# Reading a minibinder's interface with a DUF6751 protein

The target is a DUF6751 family protein from Absicoccus, possibly a single domain of it. Its binding site combines a short helical stretch, strands and loops.

Target sequence: MLDADQVITHVYSVYDKATRTNDHKKEVLTGSWFRKSQVAIENRSAVNADSVVVRIPVATVADAPVIKATDYMVLGDADIEGKTLADIKKAYPECFEVQSVTYNMHSVSGYSKHVRVSGS

Starting 90-residue minibinder: GLRKFKLKDKKGRVLYAIVKEAPPEDPDKPSYLIFIGPDENDPAPAFFVKVKSEEDLKNKALPEVAKKAGKELGIPDFEVESIELIEEEN

Predicted starting complex, target first:
Amino acid sequence: MLDADQVITHVYSVYDKATRTNDHKKEVLTGSWFRKSQVAIENRSAVNADSVVVRIPVATVADAPVIKATDYMVLGDADIEGKTLADIKKAYPECFEVQSVTYNMHSVSGYSKHVRVSGS
Amino acid sequence: GLRKFKLKDKKGRVLYAIVKEAPPEDPDKPSYLIFIGPDENDPAPAFFVKVKSEEDLKNKALPEVAKKAGKELGIPDFEVESIELIEEEN
């Protein structure tokens, strides 16, 4: 897993019972961020269909971050204090909503375990 | 937290589960990421579950996940008879 040294922010929602609202929290991770450049044809026009794949290496199953669909990933150490998701998306152009998570924990031949996260 | 469980079926076969709490988005549906397999320290595969209560984790989710994991692991007739908490990290 070469080049897994980038700083990545995982943004997730937590229900706060005291305020009866959902708050956004962050988890700073180290991994690789790869944008796939794609073009799709929609209504006879070419549109941007880029997607991102993030890989987070982990040493053990116990160390795997809990990431789920509808969470957000941001390249870098994002400042989320006092911001909505809309604010974060405006402030950080390299981000995506999580669509798929795979926990690759079946390490064969000693390759590192990792969590694969993708979306667009 | 994190909890580790030992699951046995009627034939004495064992699977281990590592259960991680997920951030609750719904106050009425606790969520967990469950890794389950034959290796006590490195169980796989992984399952994300939402349950109605903490009691349902042991009574419903772990038995169901163990059956699903058994199918992937070549023991499709694995039916949990007992569940023992063997490690807990707060």

On the target, Val61, Val66, Tyr103 and Met105 offer a largely nonpolar surface, while Tyr12, Tyr15, Asn22 and Lys68 face a binder loop. All structures and outcomes here are model predictions, untested by experiment.

Each candidate is made from the best design so far and compared with it. Mutated residues are always the binder's, and the residues they contact are the target's.

## 1. Ala44→Asn/Ala46→Leu

On one binder strand, Ala44 rests against the target's His106 and Ala46 against Tyr103. What happens when both grow?

Prediction: The candidate ranks far lower and is set aside. The model cannot place it reliably, perhaps because the larger side chains crowd a closely fitting strand.

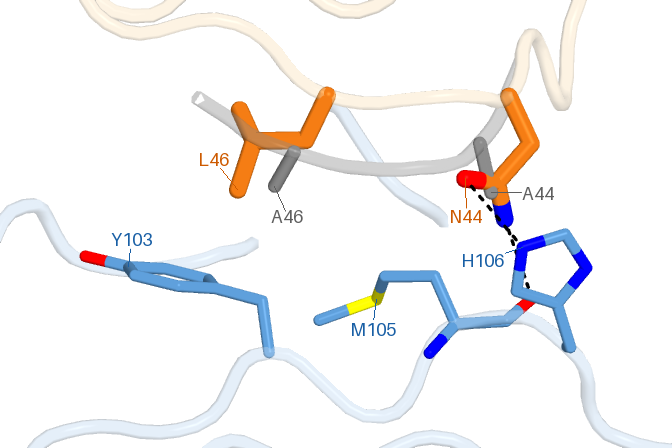
Ala44→Asn/Ala46→Leu near Tyr103, Met105 and His106, with old side chains gray, new ones orange and target residues blue. Dashes in these pictures mark polar contacts in a single prediction; the description keeps to bonds found in a majority of the models.

## 2. Pro23→Asn/Glu25→Phe/Leu33→Gln

Pro23 contacts Tyr12 and Val14, and Leu33 contacts Val66 and Tyr103. Glu25 touches Ser13, forms a salt bridge with Lys68 and hydrogen-bonds through its backbone to Asn22. How does reshuffling their polarity fare?

Prediction: It comes out far behind, with no dependable binding position. Polar glutamine may suit the nonpolar patch poorly, though the loop mutations could also contribute.

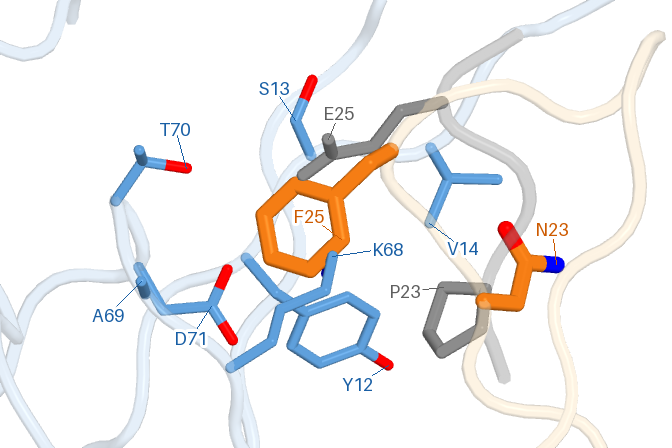
Glu25→Phe and Pro23→Asn, overlaid on the earlier pose near Tyr12, Val14 and Lys68.

## 3. Asp26→Glu/Glu89→Thr

Neither Asp26, in a loop, nor Glu89, on the last strand, keeps contact with the target. Do they matter?

Prediction: This candidate ranks higher and becomes the best design so far. Glu26 grazes Tyr15, Thr89 makes no lasting contact, and binder Lys20 and Ala44 loosen from Val66 and His106, respectively. The contacts do not explain the gain.

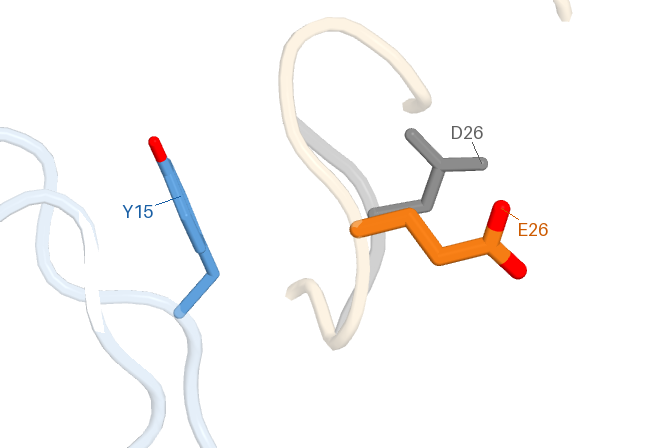
Asp26→Glu beside the target's Tyr15.

## 4. Glu25→Ala/Leu33→Ala/Phe35→Met

Glu25 pairs with Lys68, Leu33 covers Val66 and Tyr103, and Phe35 lies against Val61, Tyr103 and Met105. What does trimming them do?

Prediction: The mutations are expected to reduce affinity sharply. No reliable complex emerges, plausibly because too little side chain remains to cover the nonpolar patch.

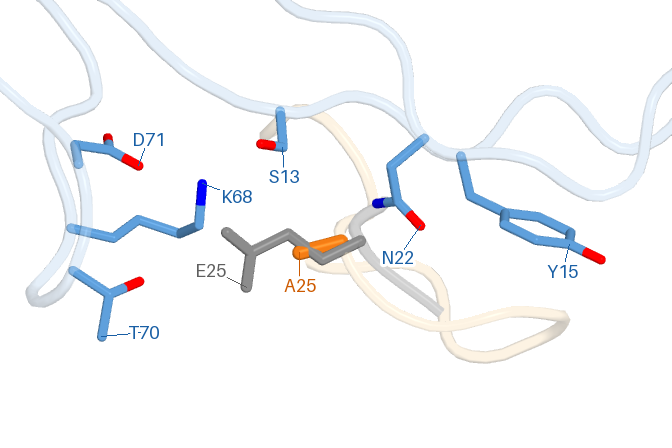
Glu25→Ala near the target's Ser13, Asn22 and Lys68.

## 5. Glu25→Leu/Pro27→Lys

Glu25 sits between its partner Lys68 and the like-charged Asp71, while Pro27 leans on Tyr15. How does the loop respond to a shift in charge?

Prediction: The ranking is about the same, and the mutations are not kept. Leu25 loses the salt bridge but retains the Asn22 backbone bond and touches Lys68, while Lys27 still meets Tyr15. Relief from Asp71's repulsion may offset the lost attraction.

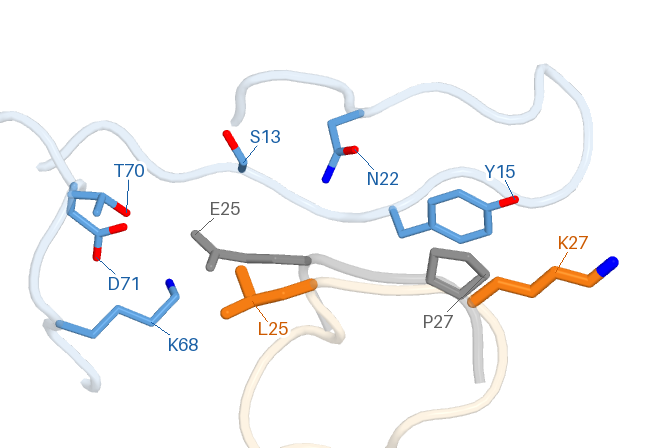
Glu25→Leu/Pro27→Lys near Tyr15, Asn22, Lys68 and Asp71.

## 6. Lys20→Gln/Leu33→Phe

Lys20 hydrogen-bonds to the backbone of Ala62 and Ala64, and Leu33 sits on Val66 and Tyr103. How do an amide and a ring compare?

Prediction: A much weaker binder is expected, and its placement is uncertain. Glutamine may not reach those backbone oxygens, or phenylalanine may be the wrong shape.

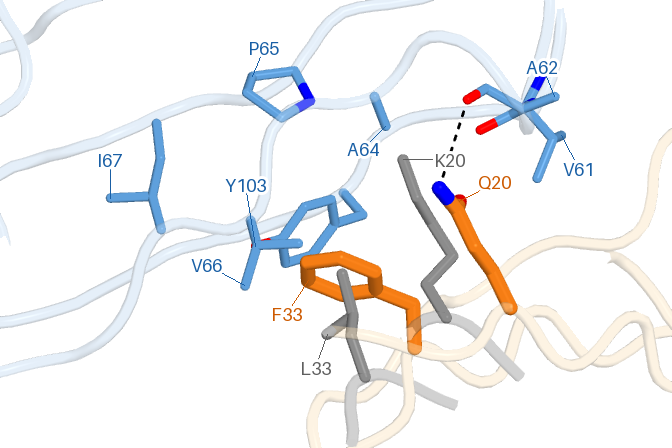
Lys20→Gln/Leu33→Phe near Ala62, Ala64, Val66 and Tyr103.

## 7. Ala22→Asn/Pro24→Ile

Ala22 brushes Val66, and Pro24 shares a backbone hydrogen bond with Tyr15. What do larger side chains bring to this loop?

Prediction: The candidate ranks lower. The backbone bond survives, binder Asn22 settles against Val66, and Ala44 meets Met105. However, Leu33 loses Val66 and Pro23 loses Val14, so the new packing may displace more useful contacts.

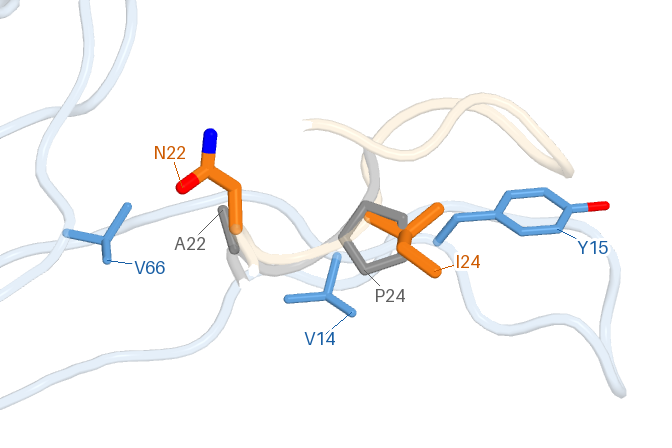
Ala22→Asn/Pro24→Ile near Val14, Tyr15 and Val66.

## 8. Glu26→Asp/Ala44→Ser

Glu26 lightly touches Tyr15, as Ala44 does Met105. What follows from restoring aspartate and adding a hydroxyl?

Prediction: The ranking is essentially unchanged, so Glu26 and Ala44 stay. Ser44 hydrogen-bonds to the backbone of Tyr103, while Asp26 falls out of contact and Pro23 loses Val14. The new bond may only repay the cost of taking a hydroxyl out of water.

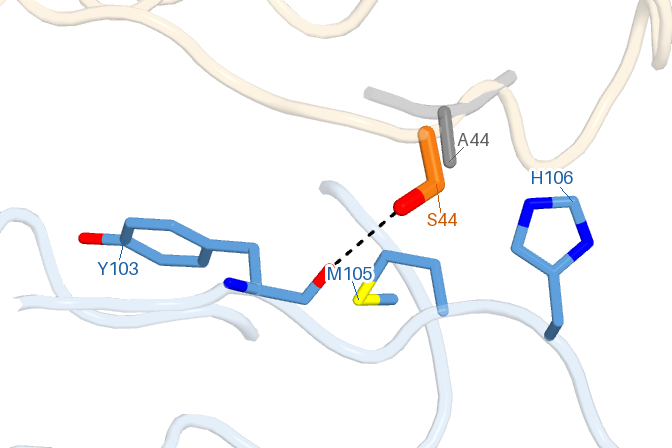
Ala44→Ser near Tyr103, Met105 and His106.

## 9. Pro24→Lys/Pro45→Val/Phe48→Met

Pro24 bonds to Tyr15's backbone, Pro45 has no lasting contact, and Phe48 rests on Lys68. What comes of replacing these rings?

Prediction: The candidate comes out ahead, and all these mutations carry forward. Lys24 keeps the backbone bond, Val45 grazes His106, and Met48 reaches Val66 as well as Lys68. Binder Lys20 and Pro23 also gain Val66, so better coverage of that valine may help.

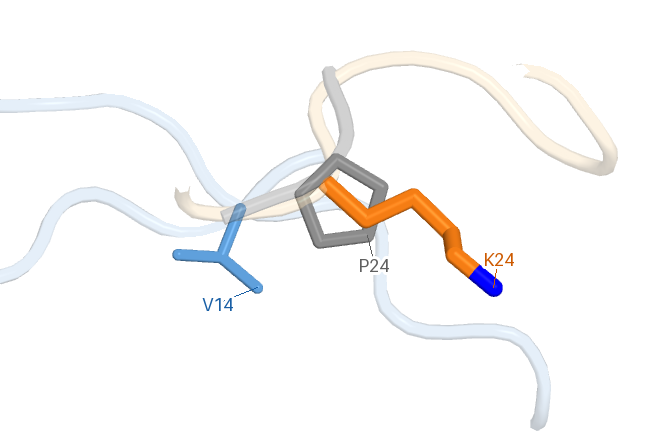
Pro24→Lys beside the target's Val14.

## 10. Lys24→Ile/Glu25→Tyr/Phe35→Leu

Lys24 and Glu25 make backbone bonds to Tyr15 and Asn22, and Glu25 pairs with Lys68. Phe35 spans Val61, Ala64, Tyr103 and Met105. How does this uncharged set compare?

Prediction: It is predicted to bind far more weakly. Both backbone bonds and the salt bridge disappear, and Leu35 keeps only Tyr103. Loosening the loop and the nonpolar patch together probably accounts for the drop.

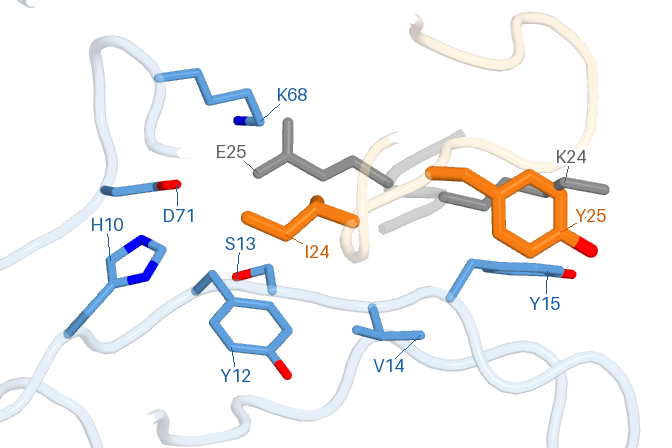
Lys24→Ile and Glu25→Tyr near Ser13, Val14, Tyr15 and Lys68.

## 11. Glu21→Asp/Pro38→Lys

Glu21, on a strand, only skims Val66, and Pro38, in a loop, has no regular partner. What effect do these peripheral mutations have?

Prediction: They are expected to enhance affinity, and both are kept. Asp21 still skims Val66 and Lys38 makes no lasting contact. Binder Lys20 gains packing against Ala62 while Phe35 loses Ala64, leaving no clear explanation.

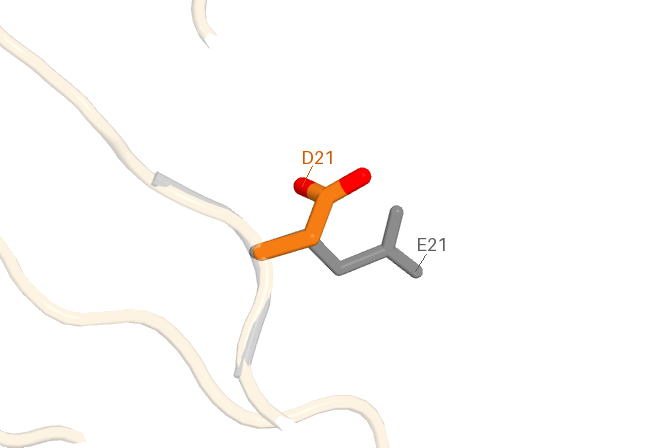
Glu21→Asp, with no target residue near enough to draw.

## 12. Pro27→Leu/Phe35→Met/Ala46→Glu

Pro27 touches Tyr15, Phe35 covers Val61, Tyr103 and Met105, and Ala46 abuts Tyr103. What happens with longer or more flexible replacements?

Prediction: This candidate falls far behind, without a trustworthy docked structure. Losing the ring and putting a charge beside Tyr103 are both plausible causes.

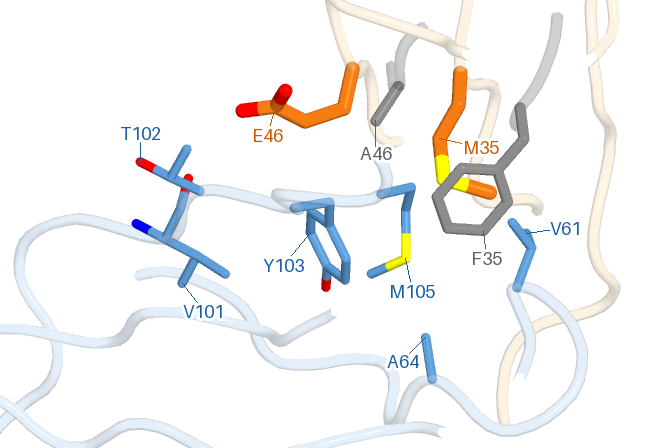
Phe35→Met and Ala46→Glu near Val61, Tyr103 and Met105.

## 13. Phe35→Leu/Ala46→Glu

Phe35 and Ala46 both contact Tyr103, and Phe35 extends to Val61 and Met105. How does leucine fare alongside glutamate?

Prediction: The design ranks much lower. Both new residues touch Tyr103, but Leu35 misses Val61 and Met105, as in candidate 10. Leucine seems too small to span the patch, and Glu46 may add the cost of a partly buried charge.

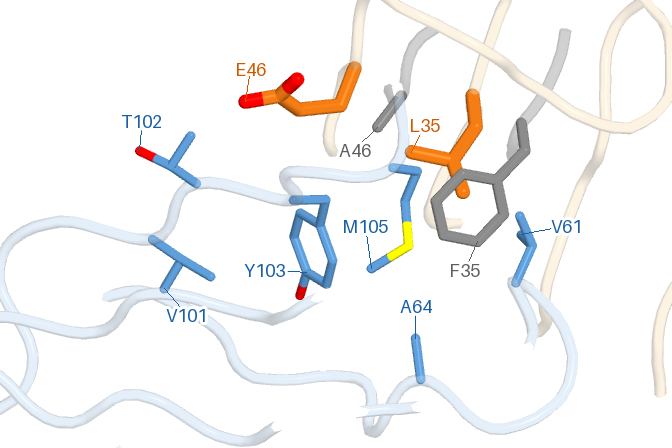
Phe35→Leu/Ala46→Glu near Val61, Ala64, Tyr103 and Met105.

## 14. Leu33→Ser/Pro43→Tyr

Leu33 lies on Val66 and Tyr103, while the loop's Pro43 just reaches Val61. What if one shrinks and the other grows?

Prediction: Much weaker binding is expected, and the model finds no convincing arrangement. Serine probably leaves the nonpolar patch uncovered, though Tyr43 may share the blame.

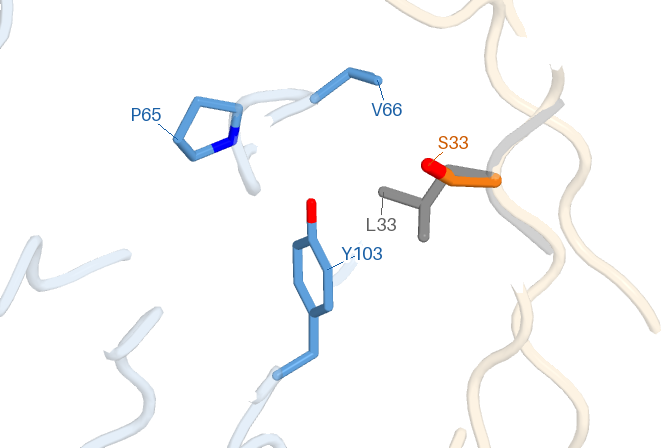
Leu33→Ser, overlaid on the earlier pose near Pro65, Val66 and Tyr103.

## 15. Ala22→Ile/Pro23→Gln/Asp42→Gly

Ala22 brushes Val66, Pro23 meets Tyr12, and Asp42 forms a salt bridge with Lys113. How does remodelling both loops turn out?

Prediction: It ranks far lower. Ile22 contacts Val66 and Lys68, and Gln23 contacts Tyr12 and Val14, but the salt bridges to Lys113 and Lys68 both vanish. The extra packing apparently cannot compensate, and Ile22 may crowd Lys68 away from Glu25.

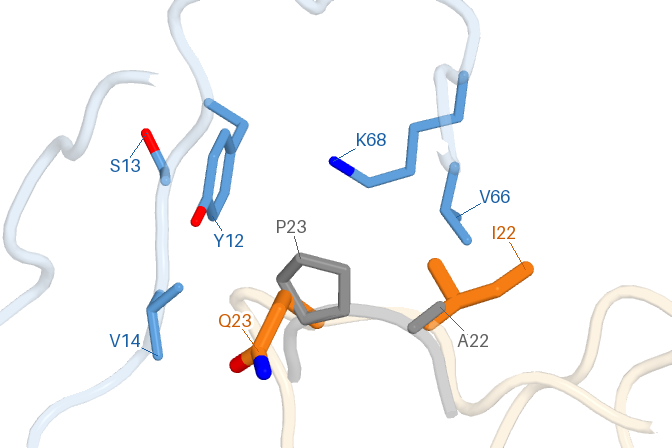
Ala22→Ile and Pro23→Gln near Tyr12, Val14, Val66 and Lys68.

## 16. Pro23→Tyr/Glu25→Asp/Leu33→Tyr

Pro23 sits against Tyr12, Glu25 pairs with Lys68, and Leu33 covers Val66 and Tyr103. What do tyrosines and a shorter acid offer?

Prediction: The candidate comes out far behind and cannot be positioned with confidence. The rings may be too bulky. Every Leu33 replacement has ended this way, although always alongside other mutations.

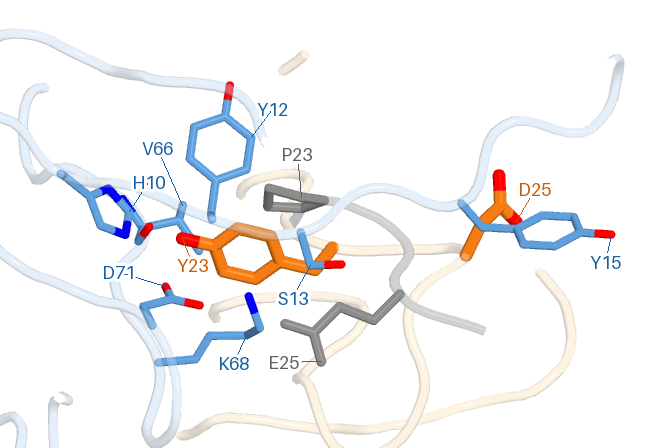
Pro23→Tyr and Glu25→Asp, overlaid on the earlier pose near Tyr12, Lys68 and Asp71.

## 17. Ala22→Gly/Lys24→Leu/Pro30→Leu

Ala22 skims Val66, Lys24 bonds to Tyr15's backbone, and Pro30 has no lasting target contact. How do a glycine and two leucines compare?

Prediction: This design is predicted to bind more tightly, and the mutations are kept. Leu24 preserves the backbone bond and adds packing against Tyr15 and Lys17, while Gly22 still skims Val66 and Leu30 stays clear. Phe35 also regains Ala64. The added nonpolar contact is a plausible cause, but no mutation is tested alone.

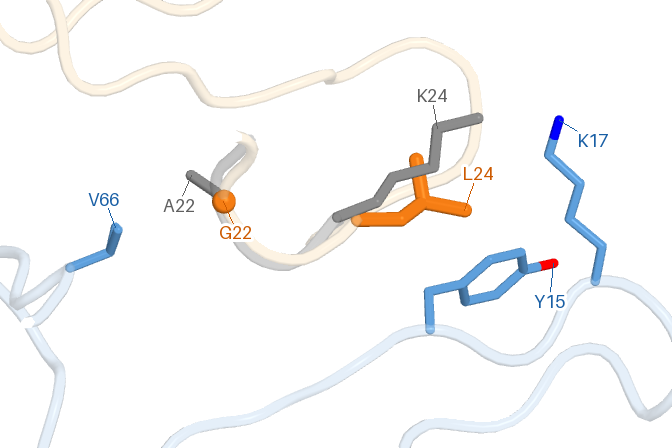
Ala22→Gly and Lys24→Leu near Tyr15, Lys17 and Val66.

## What this target wants

Candidate 17 is the best overall, ranking far above the start with a confidently predicted interface. It carries Glu21→Asp/Ala22→Gly/Pro24→Leu/Asp26→Glu/Pro30→Leu/Pro38→Lys/Pro45→Val/Phe48→Met/Glu89→Thr.

Final sequence: GLRKFKLKDKKGRVLYAIVKDGPLEEPDKLSYLIFIGKDENDPAVAFMVKVKSEEDLKNKALPEVAKKAGKELGIPDFEVESIELIEETN

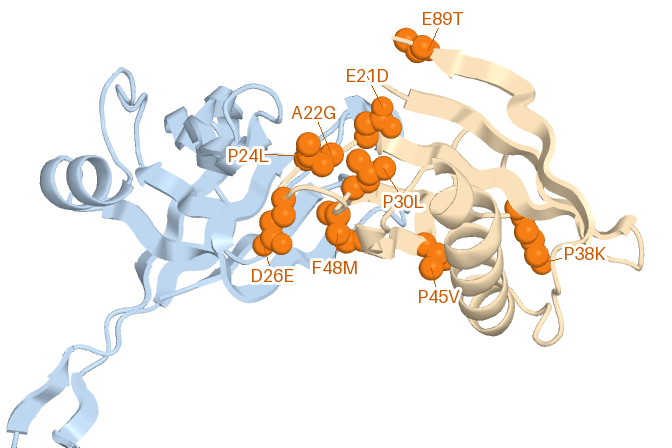
The final complex, with the target pale blue, the binder pale orange and side chains that differ from the start as orange spheres.

Because mutations always come in groups, the lessons for single positions are inferences. The predictions favor a nonpolar binder face over the target's Val61, Val66, Tyr103 and Met105: leucine at 33, a phenylalanine ring at 35, flexible methionine at 48, and small residues at 44 and 46.

Around that face, they favor keeping binder Lys20 for the backbone of Ala62 and Ala64, and Asp42 for Lys113. In the loop, they favor a small residue at 22, proline at 23 against Tyr12, and leucine at 24 against Tyr15 and Lys17. The backbone bonds from positions 24 and 25 to the target's Tyr15 and Asn22 appear worth preserving, while Glu25's salt bridge seems more negotiable.

The predictions argue against replacing Leu33 or Phe35, putting bulk or charge at 46, and enlarging position 22 at the expense of established contacts.